# A nanobody against an archaeal HPt domain

The surface this nanobody covers belongs to an HPt domain-containing protein from Archaea. It is mostly helical, with a row of glutamates beside a patch of methionines and aromatic rings, and the target's N-terminal loop at one edge.

Target: MDGFDAEEWAEMQEMYINHTTKELAKIQEDIDNIIIDSLRTFGHNIKGSGGMYGFEEVTNLGTKIEASAKANDRNKIKLLLEELSDFLKTKI

Starting nanobody: QVQLQESGGGLVQAGGSLRLSCAASGNISLILIMGWYRQAPGKERELVASITGRGITRYADSVKGRFTISRDNAKNTVYLQMNSLKPEDTAVYYCAALLLGLDAGGGSRLDRHIYWGQGTQVTVSS

Predicted structure:
């Protein structure tokens, strides 16, 4: 599974962006009720995955979200999720 | 966690056909690419065919026109229809799947999100 053609790679990137957008939408809809460990997990996962698909900004935002969840700072997480939403919209 | 189960291998005469199937099960996120690799004794494992979720296919030159890969996304299952089989197609055939890397446990490497089946033997007699 090495050496993807440009068309295959573009599909993989689209799938990543679409999936991450859907997961973010679920989180933002439930933001007042979601437990902070779920936000930490989301941040941790996109931190690890963003760069794999060529999206360093997703990795950067994931790092900040994870750190803010560990600091129990829900207000900062809300702002970071909006930044992530804005970024993902540029990649649709 | 993720398991790939191959079926459909066996013994067939040259010129014959076989259909391989592989179903993925377990804690499956999104499967980006499914495919088939093969390994003959003493040789390196080589790509036979792969298919993306939207149906973009790739084939090894040695199988083009004889093999057809297809995928049922709802069942997380990939198929390989092998026609006009030759003795040089004899190998263990491995199913492979690249999953969307959602779990940070494997680091930032795509190859850590590739899963393999245990293989099914295909033997083509002359």
């Amino acid at each position: 599974m090495d050496g993807f053609d440009a068309e295959e790679w573009a599909e993989m990137q689209e799938m990543y962006i679409n999936h991450t957008t859907k997961e973010l939408a679920k989180i933002q809809e439930d933001i007042d009720n979601i437990i902070i460990d779920s936000l930490r997990t989301f941040g941790h996962n996109i931190k690890g995955s963003g760069g794999m698909y060529g999206f360093e900004e997703v990795t950067n935002l994931g790092t900040k979200i994870e750190a803010s969840a560990k600091a129990n700072d829900r207000n900062k997480i809300k702002l970071l999720l909006e930044e992530l939403s804005d970024f993902l919209k540029t990649k649709i | 966690q993720v398991q790939l189960q191959e079926s459909g291998g066996g013994l067939v005469q040259a010129g014959g056909s076989l259909r391989l199937s592989c179903a993925a099960s377990g804690n499956i996120s999104l499967i980006l690419i499914m495919g088939w690799y093969r390994q003959a004794p003493g040789k390196e494992r080589e790509l036979v065919a792969s298919i993306t979720g939207r149906g973009i296919t790739r084939y090894a030159d040695s199988v083009k026109g004889r093999f057809t890969i297809s995928r049922d996304n709802a069942k997380n299952t990939v198929y390989l229809q092998m026609n006009s089989l030759k003795p040089e197609d004899t190998a263990v055939y491995y199913c492979a799947a690249l999953l969307l890397g959602l779990d940070a446990g494997g680091g930032s490497r795509l190859d850590r999100h590739i899963y393999w089946g245990q293989g099914t033997q295909v033997t083509v007699s002359s």

Nothing here rests on a binding measurement: every structure and outcome is a prediction. Numbering runs sequentially along each chain, without an antibody scheme. Edits are always in the binder, and each design is built on and compared with the running best.

## The methionine and aromatic patch

The first design combines I33L in CDR1 with A96N, L99Y and L110I in CDR3. I33 rests on target M1 and F4, and L110 on W9, M52 and Y53, while A96 and L99 only graze the target. The result is expected to be a weaker binder. I110 adds F4, but L33 loses M1 and binder L30 leaves M15, so the CDR1 fit may suffer.

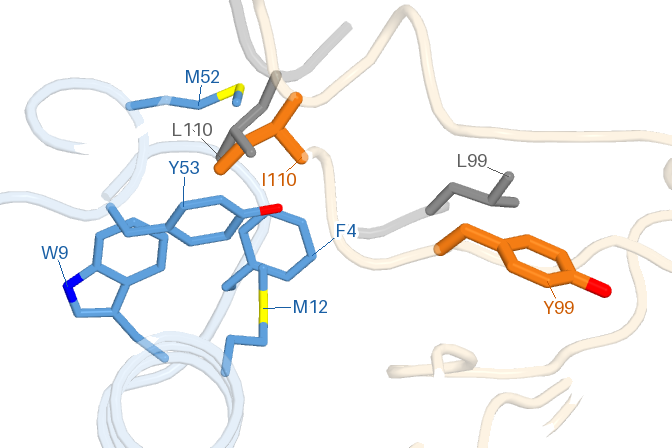
L110I and L99Y near target F4, W9, M52 and Y53, with old side chains gray, new ones orange and target residues blue. In every panel, a dashed line is a polar contact in that particular model; the text counts only contacts that most of the models share.

Next come L32I, L98N and A104G. L32 lies against target M12, M15 and Y53, L98 against F4 and M12, and A104 against H44. Weaker binding is expected. G104 gains a backbone hydrogen bond to N45, but I32 loses Y53 and N98 makes no lasting contact. A polar amide probably suits this greasy patch poorly.

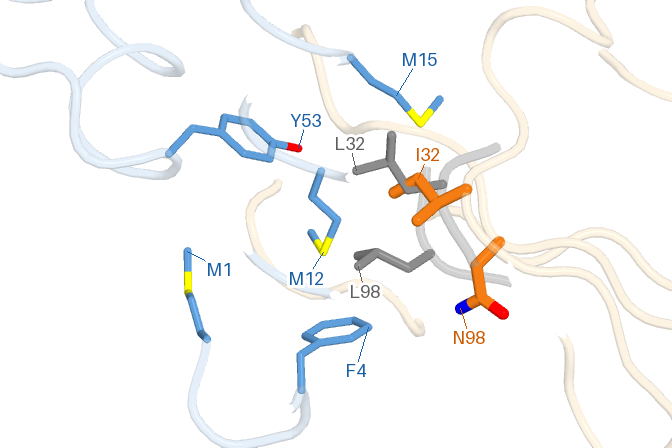
L32I and L98N beside target F4, M12, M15 and Y53.

## The glutamate row and neighboring loops

L32K, R54K and R58K place lysines at the same CDR1 leucine and at two CDR2 arginines. R54 forms a salt bridge with target E14, and R58 pairs with E8 while hydrogen bonding to the G3 backbone. This design is expected to be a much weaker binder. It has no reliable modelled pose, though burying a charge among methionines at 32 is a plausible cost.

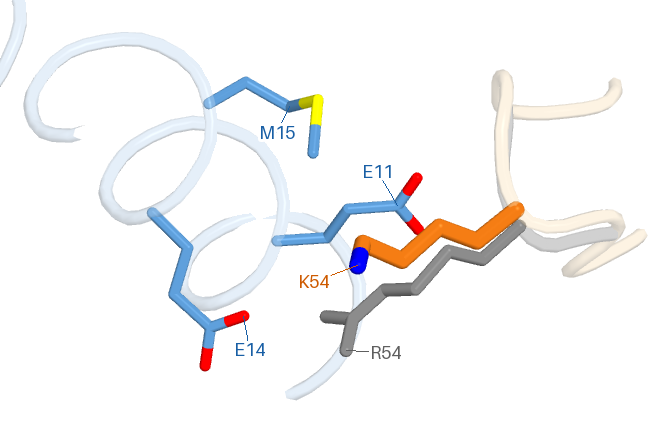
R54K laid onto the earlier pose, with target E11, E14 and M15.

M34F changes a CDR1 residue with no lasting target contact, while L100P replaces a CDR3 leucine nestled against target Y16, H19 and Y53. Predicted binding falls sharply, and the binder cannot be placed with confidence. Proline may distort the loop, or the larger ring at 34 may crowd the nanobody's core.

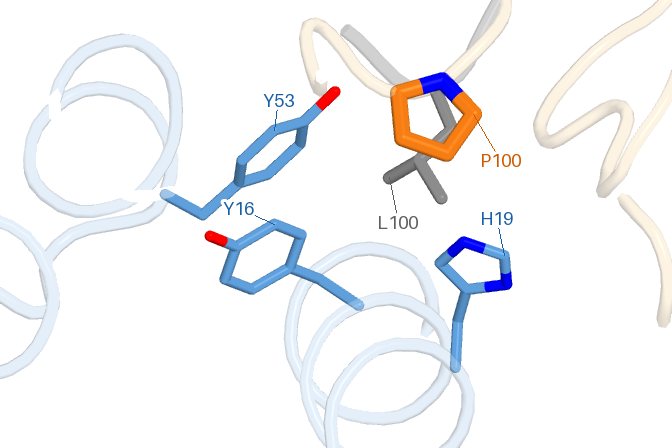
L100P next to target Y16, H19 and Y53.

L30V and L32P alter two CDR1 leucines that share target M15. A far weaker binder is expected, with no trustworthy pose. Both replacements have less reach, and proline restricts the backbone, which could spoil the loop's fit.

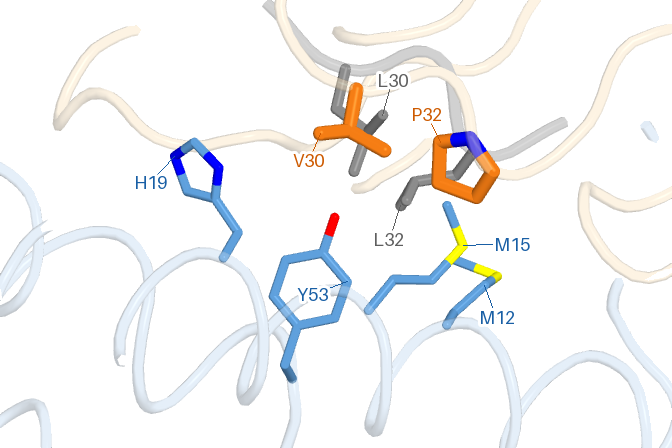
L32P and L30V near target M12, M15, H19 and Y53.

The following design pairs L30V and L32F with T52I and R58L. In CDR2, T52 hydrogen bonds to target E11, and R58 holds E8 and G3. The prediction is for much weaker binding, without a dependable pose. Hydrocarbon side chains cannot supply those polar bonds, a likely cost alongside the CDR1 changes.

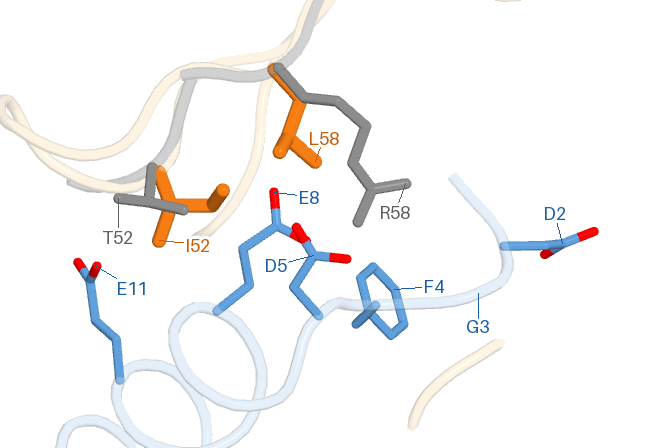
R58L and T52I laid onto the earlier pose, with target G3, E8 and E11.

R54K, A104G and R112D change the partner of target E14, the alanine against H44 and a CDR3 arginine without a steady contact. Together they are expected to make a stronger binder, and all three enter the running best. K54 preserves the E14 salt bridge and the backbone bond to E11, G104 only skims the target, and D112 stays clear. The contacts do not explain the gain, although less positive charge or a more flexible CDR3 could contribute.

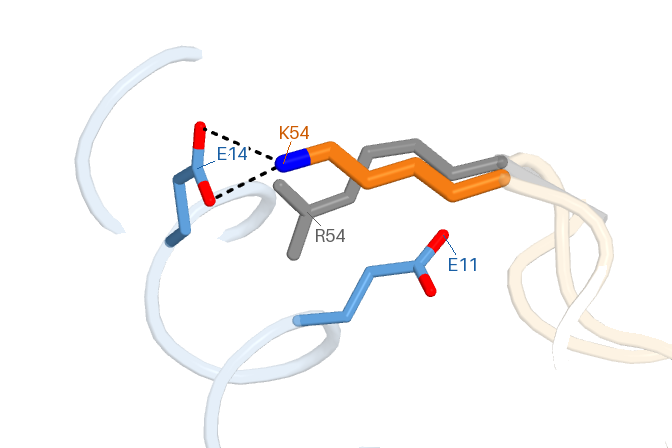
R54K with target E11 and E14.

## CDR3 along the target's helices

L102M and L110T replace two leucines, the first touching target H19 and the second now against W9, M12 and Y53. The expected binder is weaker. M102 adds Y16, but T110 gives up all three partners and reaches only M52. Threonine may be too short to span the patch.

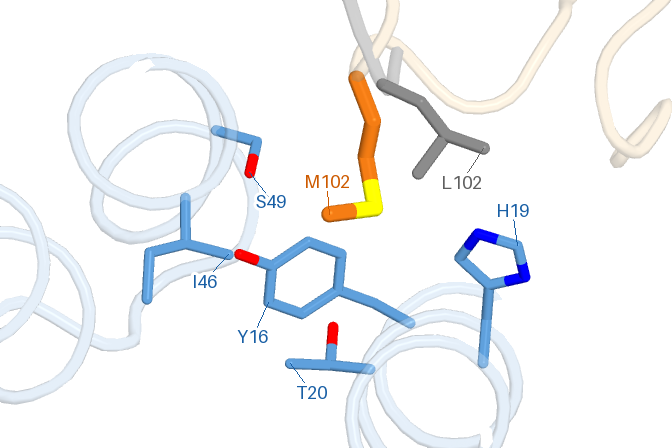
L102M among target Y16, H19, T20, I46 and S49.

S108R and H113Y both sit by target M52, which S108 brushes and H113 leans on. This pair is expected to bind more strongly and joins the running best. R108 remains peripheral, Y113 keeps M52, and elsewhere G104 gains a backbone bond to target N45. The larger ring may suit methionine, but neither edit is tested alone.

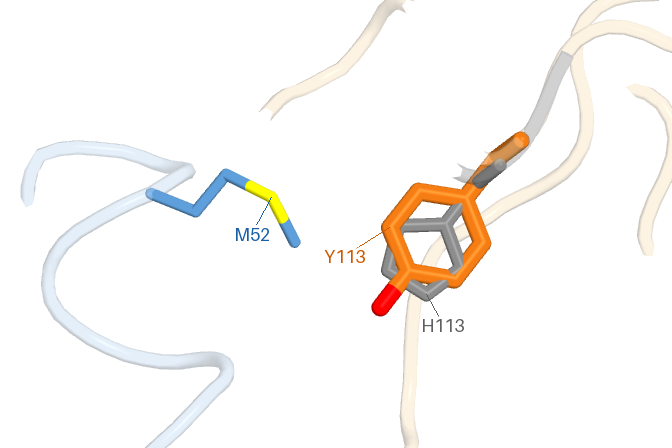
H113Y beside target M52.

## CDR1, CDR2 and the N-terminal edge

K54G, R58K and L98V shorten the side chains holding target E14, E8 and F4, respectively. A much weaker binder is expected. V98 retains F4, but G54 loses the E14 salt bridge, and K58 keeps E8 while dropping the bond to G3. Binder G53 also releases E11, so the loss probably reflects a looser CDR2.

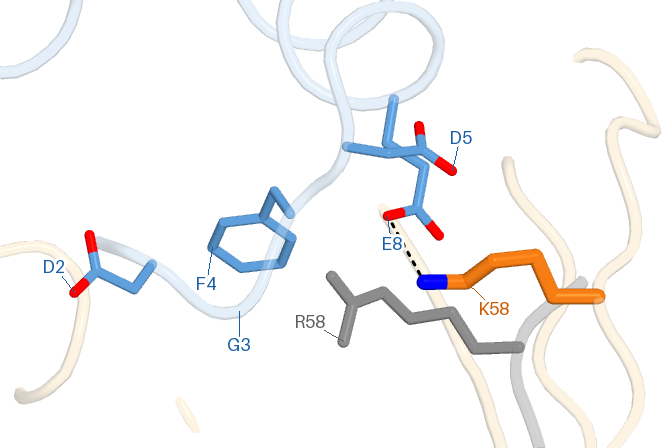
R58K near target G3, F4, D5 and E8.

L32F arrives with G101I, D103N and G104L. L32 touches target M12 and M15, the glycines bond through their backbones to Y53 and N45, and D103 sits loosely near N45. Expected binding weakens. F32 touches more residues and I101 adds M52, but the pose shifts, L104 loses N45 and binder L100 leaves H19. The extra bulk seems to displace existing contacts.

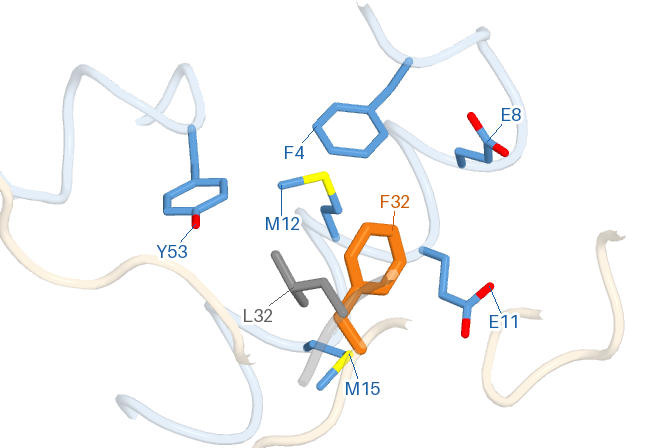
L32F among target F4, E8, E11, M12 and M15.

G35A, S50K and L99A change residues that just brush target M1, E8 and Y53, respectively. The design is expected to be about as strong a binder, and the running best stays. A35 settles on M1 and K50 bonds to E8 and G3, but R58 loses G3 and binder T52 and I56 leave E8. The lysine appears to compete for partners already in use.

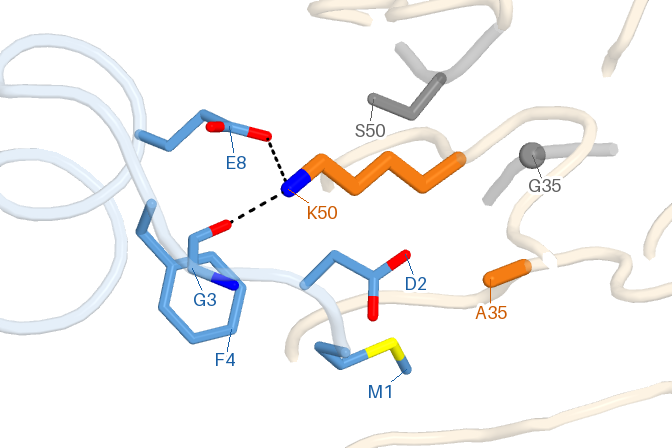
S50K and G35A near target M1, G3, F4 and E8.

## The rim and center of the interface

S29D, G106S, G107D and L110Q come next. S29 grazes target M15, neither glycine has a steady contact, and L110 now rests on M12, M52 and Y53. Here a stronger binder is expected, and all four edits carry forward. Q110 lies against F4 and Y53, while the others add no contacts. Glutamine may offer useful reach with a polar tip, but the contacts leave the gain unexplained.

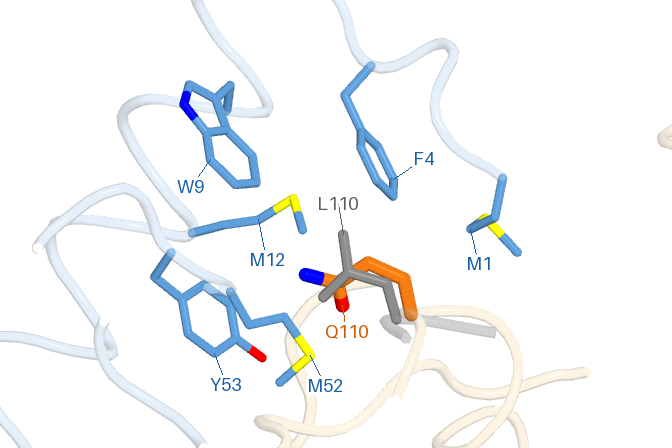
L110Q among target F4, W9, M12, M52 and Y53.

T52H and K54N alter the partners of target E11 and E14, while L99Y and R108Q change residues lightly touching Y53 and M52. The design is expected to bind far more weakly and has no credible pose. Asparagine cannot form the salt bridge, and histidine may fit poorly in threonine's place.

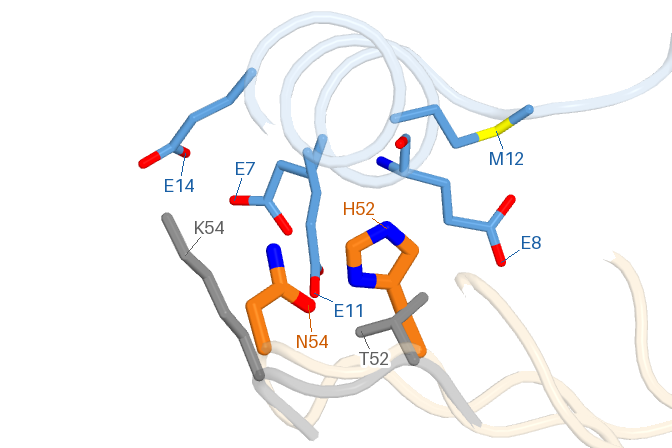
T52H and K54N laid onto the earlier pose, with target E8, E11 and E14.

L32M, L98I, L100V and G104S change the three leucines over target F4, M12, M15, Y16, H19 and Y53, plus the glycine bonded to N45. The expectation is a much weaker binder. The pose moves: M32 gains Y53, but I98 loses F4, V100 loses Y53 and S104 loses N45. Branching close to the backbone at 98 and 100 may unseat CDR3.

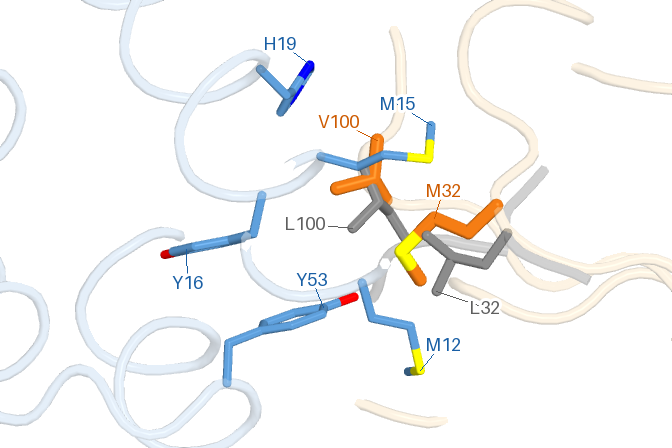
L100V and L32M near target M12, M15, Y16, H19 and Y53.

G53P, D103E, S106E and Q110L form the next design. Binder G53 hydrogen bonds to target E11, Q110 touches F4 and Y53, and the other two have little or no contact. Predicted binding drops steeply. L110 adds M1 and M52, but P53 loses the E11 bond. Proline has no backbone NH to donate, making it a likely contributor.

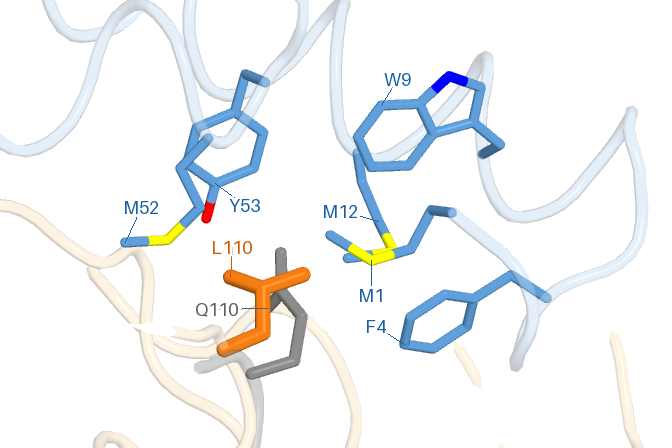
Q110L among target M1, F4, M52 and Y53.

T52V and L98I are subtle swaps at residues touching target E11 and F4. They are expected to give a far weaker binder. V52 still touches E11 but lacks the hydroxyl that bonded to it, binder G53 loses its bond too, and I98 again misses F4. Both the hydroxyl and leucine's shape may matter.

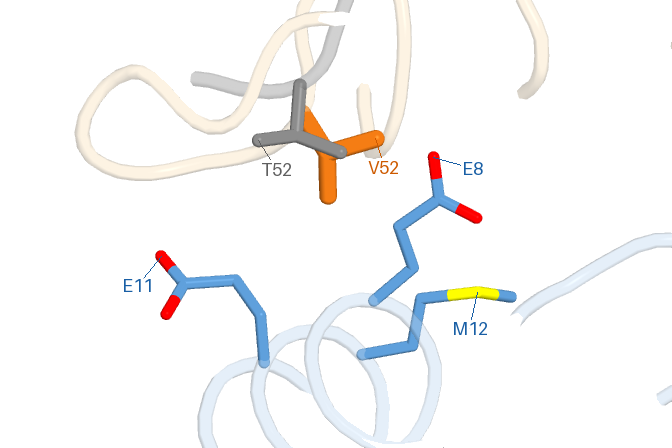
T52V beside target E8, E11 and M12.

## Around target M52 and Y53

R58P, G101A and Y113H change the arginine holding target E8 and G3, the glycine bonded to Y53 and the ring on M52. Much weaker binding is expected. A101 keeps its bond and adds packing, but P58 loses both polar links and H113 leaves M52. Those losses probably outweigh the added methyl group.

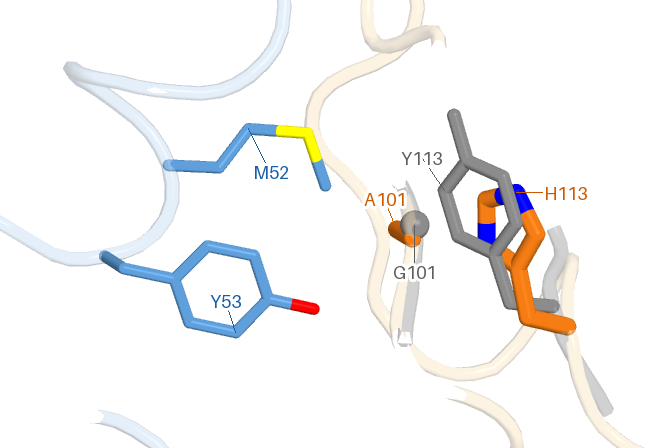
G101A and Y113H with target M52 and Y53.

L99F, G101L and D103E alter that same glycine and two residues that skim target Y53 and N45. This design is expected to be a considerably weaker binder. L101 keeps the backbone bond and covers M52 and Y53, but binder Y113 loses M52 and L100 loses M15. A side chain at 101 may crowd its neighbors.

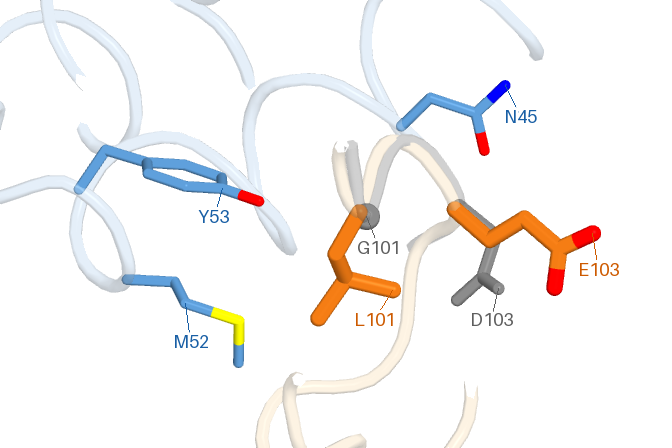
G101L and D103E near target N45, M52 and Y53.

## The whole interface

The overall best carries S29D, R54K, A104G, G106S, G107D, S108R, L110Q, R112D and H113Y. It has a confidently modelled interface and is expected to be a much stronger binder than the start.

Final nanobody: QVQLQESGGGLVQAGGSLRLSCAASGNIDLILIMGWYRQAPGKERELVASITGKGITRYADSVKGRFTISRDNAKNTVYLQMNSLKPEDTAVYYCAALLLGLDGGSDRRQDDYIYWGQGTQVTVSS

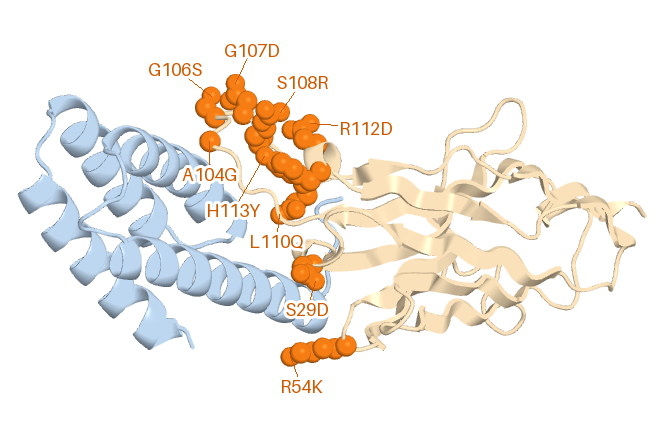
The final complex, with the target pale blue, the binder pale orange and side chains that differ from the start as orange spheres.

Because edits come in groups, preferences at single positions remain inferences. Along the target's glutamates, the predictions favor a CDR2 with a hydroxyl at 52 and a backbone NH at 53 for E11, a positive side chain at 54 for E14, and arginine at 58 for both E8 and the G3 backbone.

Over the hydrophobic patch, they favor leucines at binder 32, 98, 100 and 102, with isoleucine at 33. The best design also uses glycines at 101 and 104 for backbone bonds to target Y53 and N45, glutamine at 110 against F4 and Y53, and tyrosine at 113 against M52. The predictions argue against prolines at contact positions, stripping CDR2 of polar groups, and adding bulk that pushes neighbors off the target.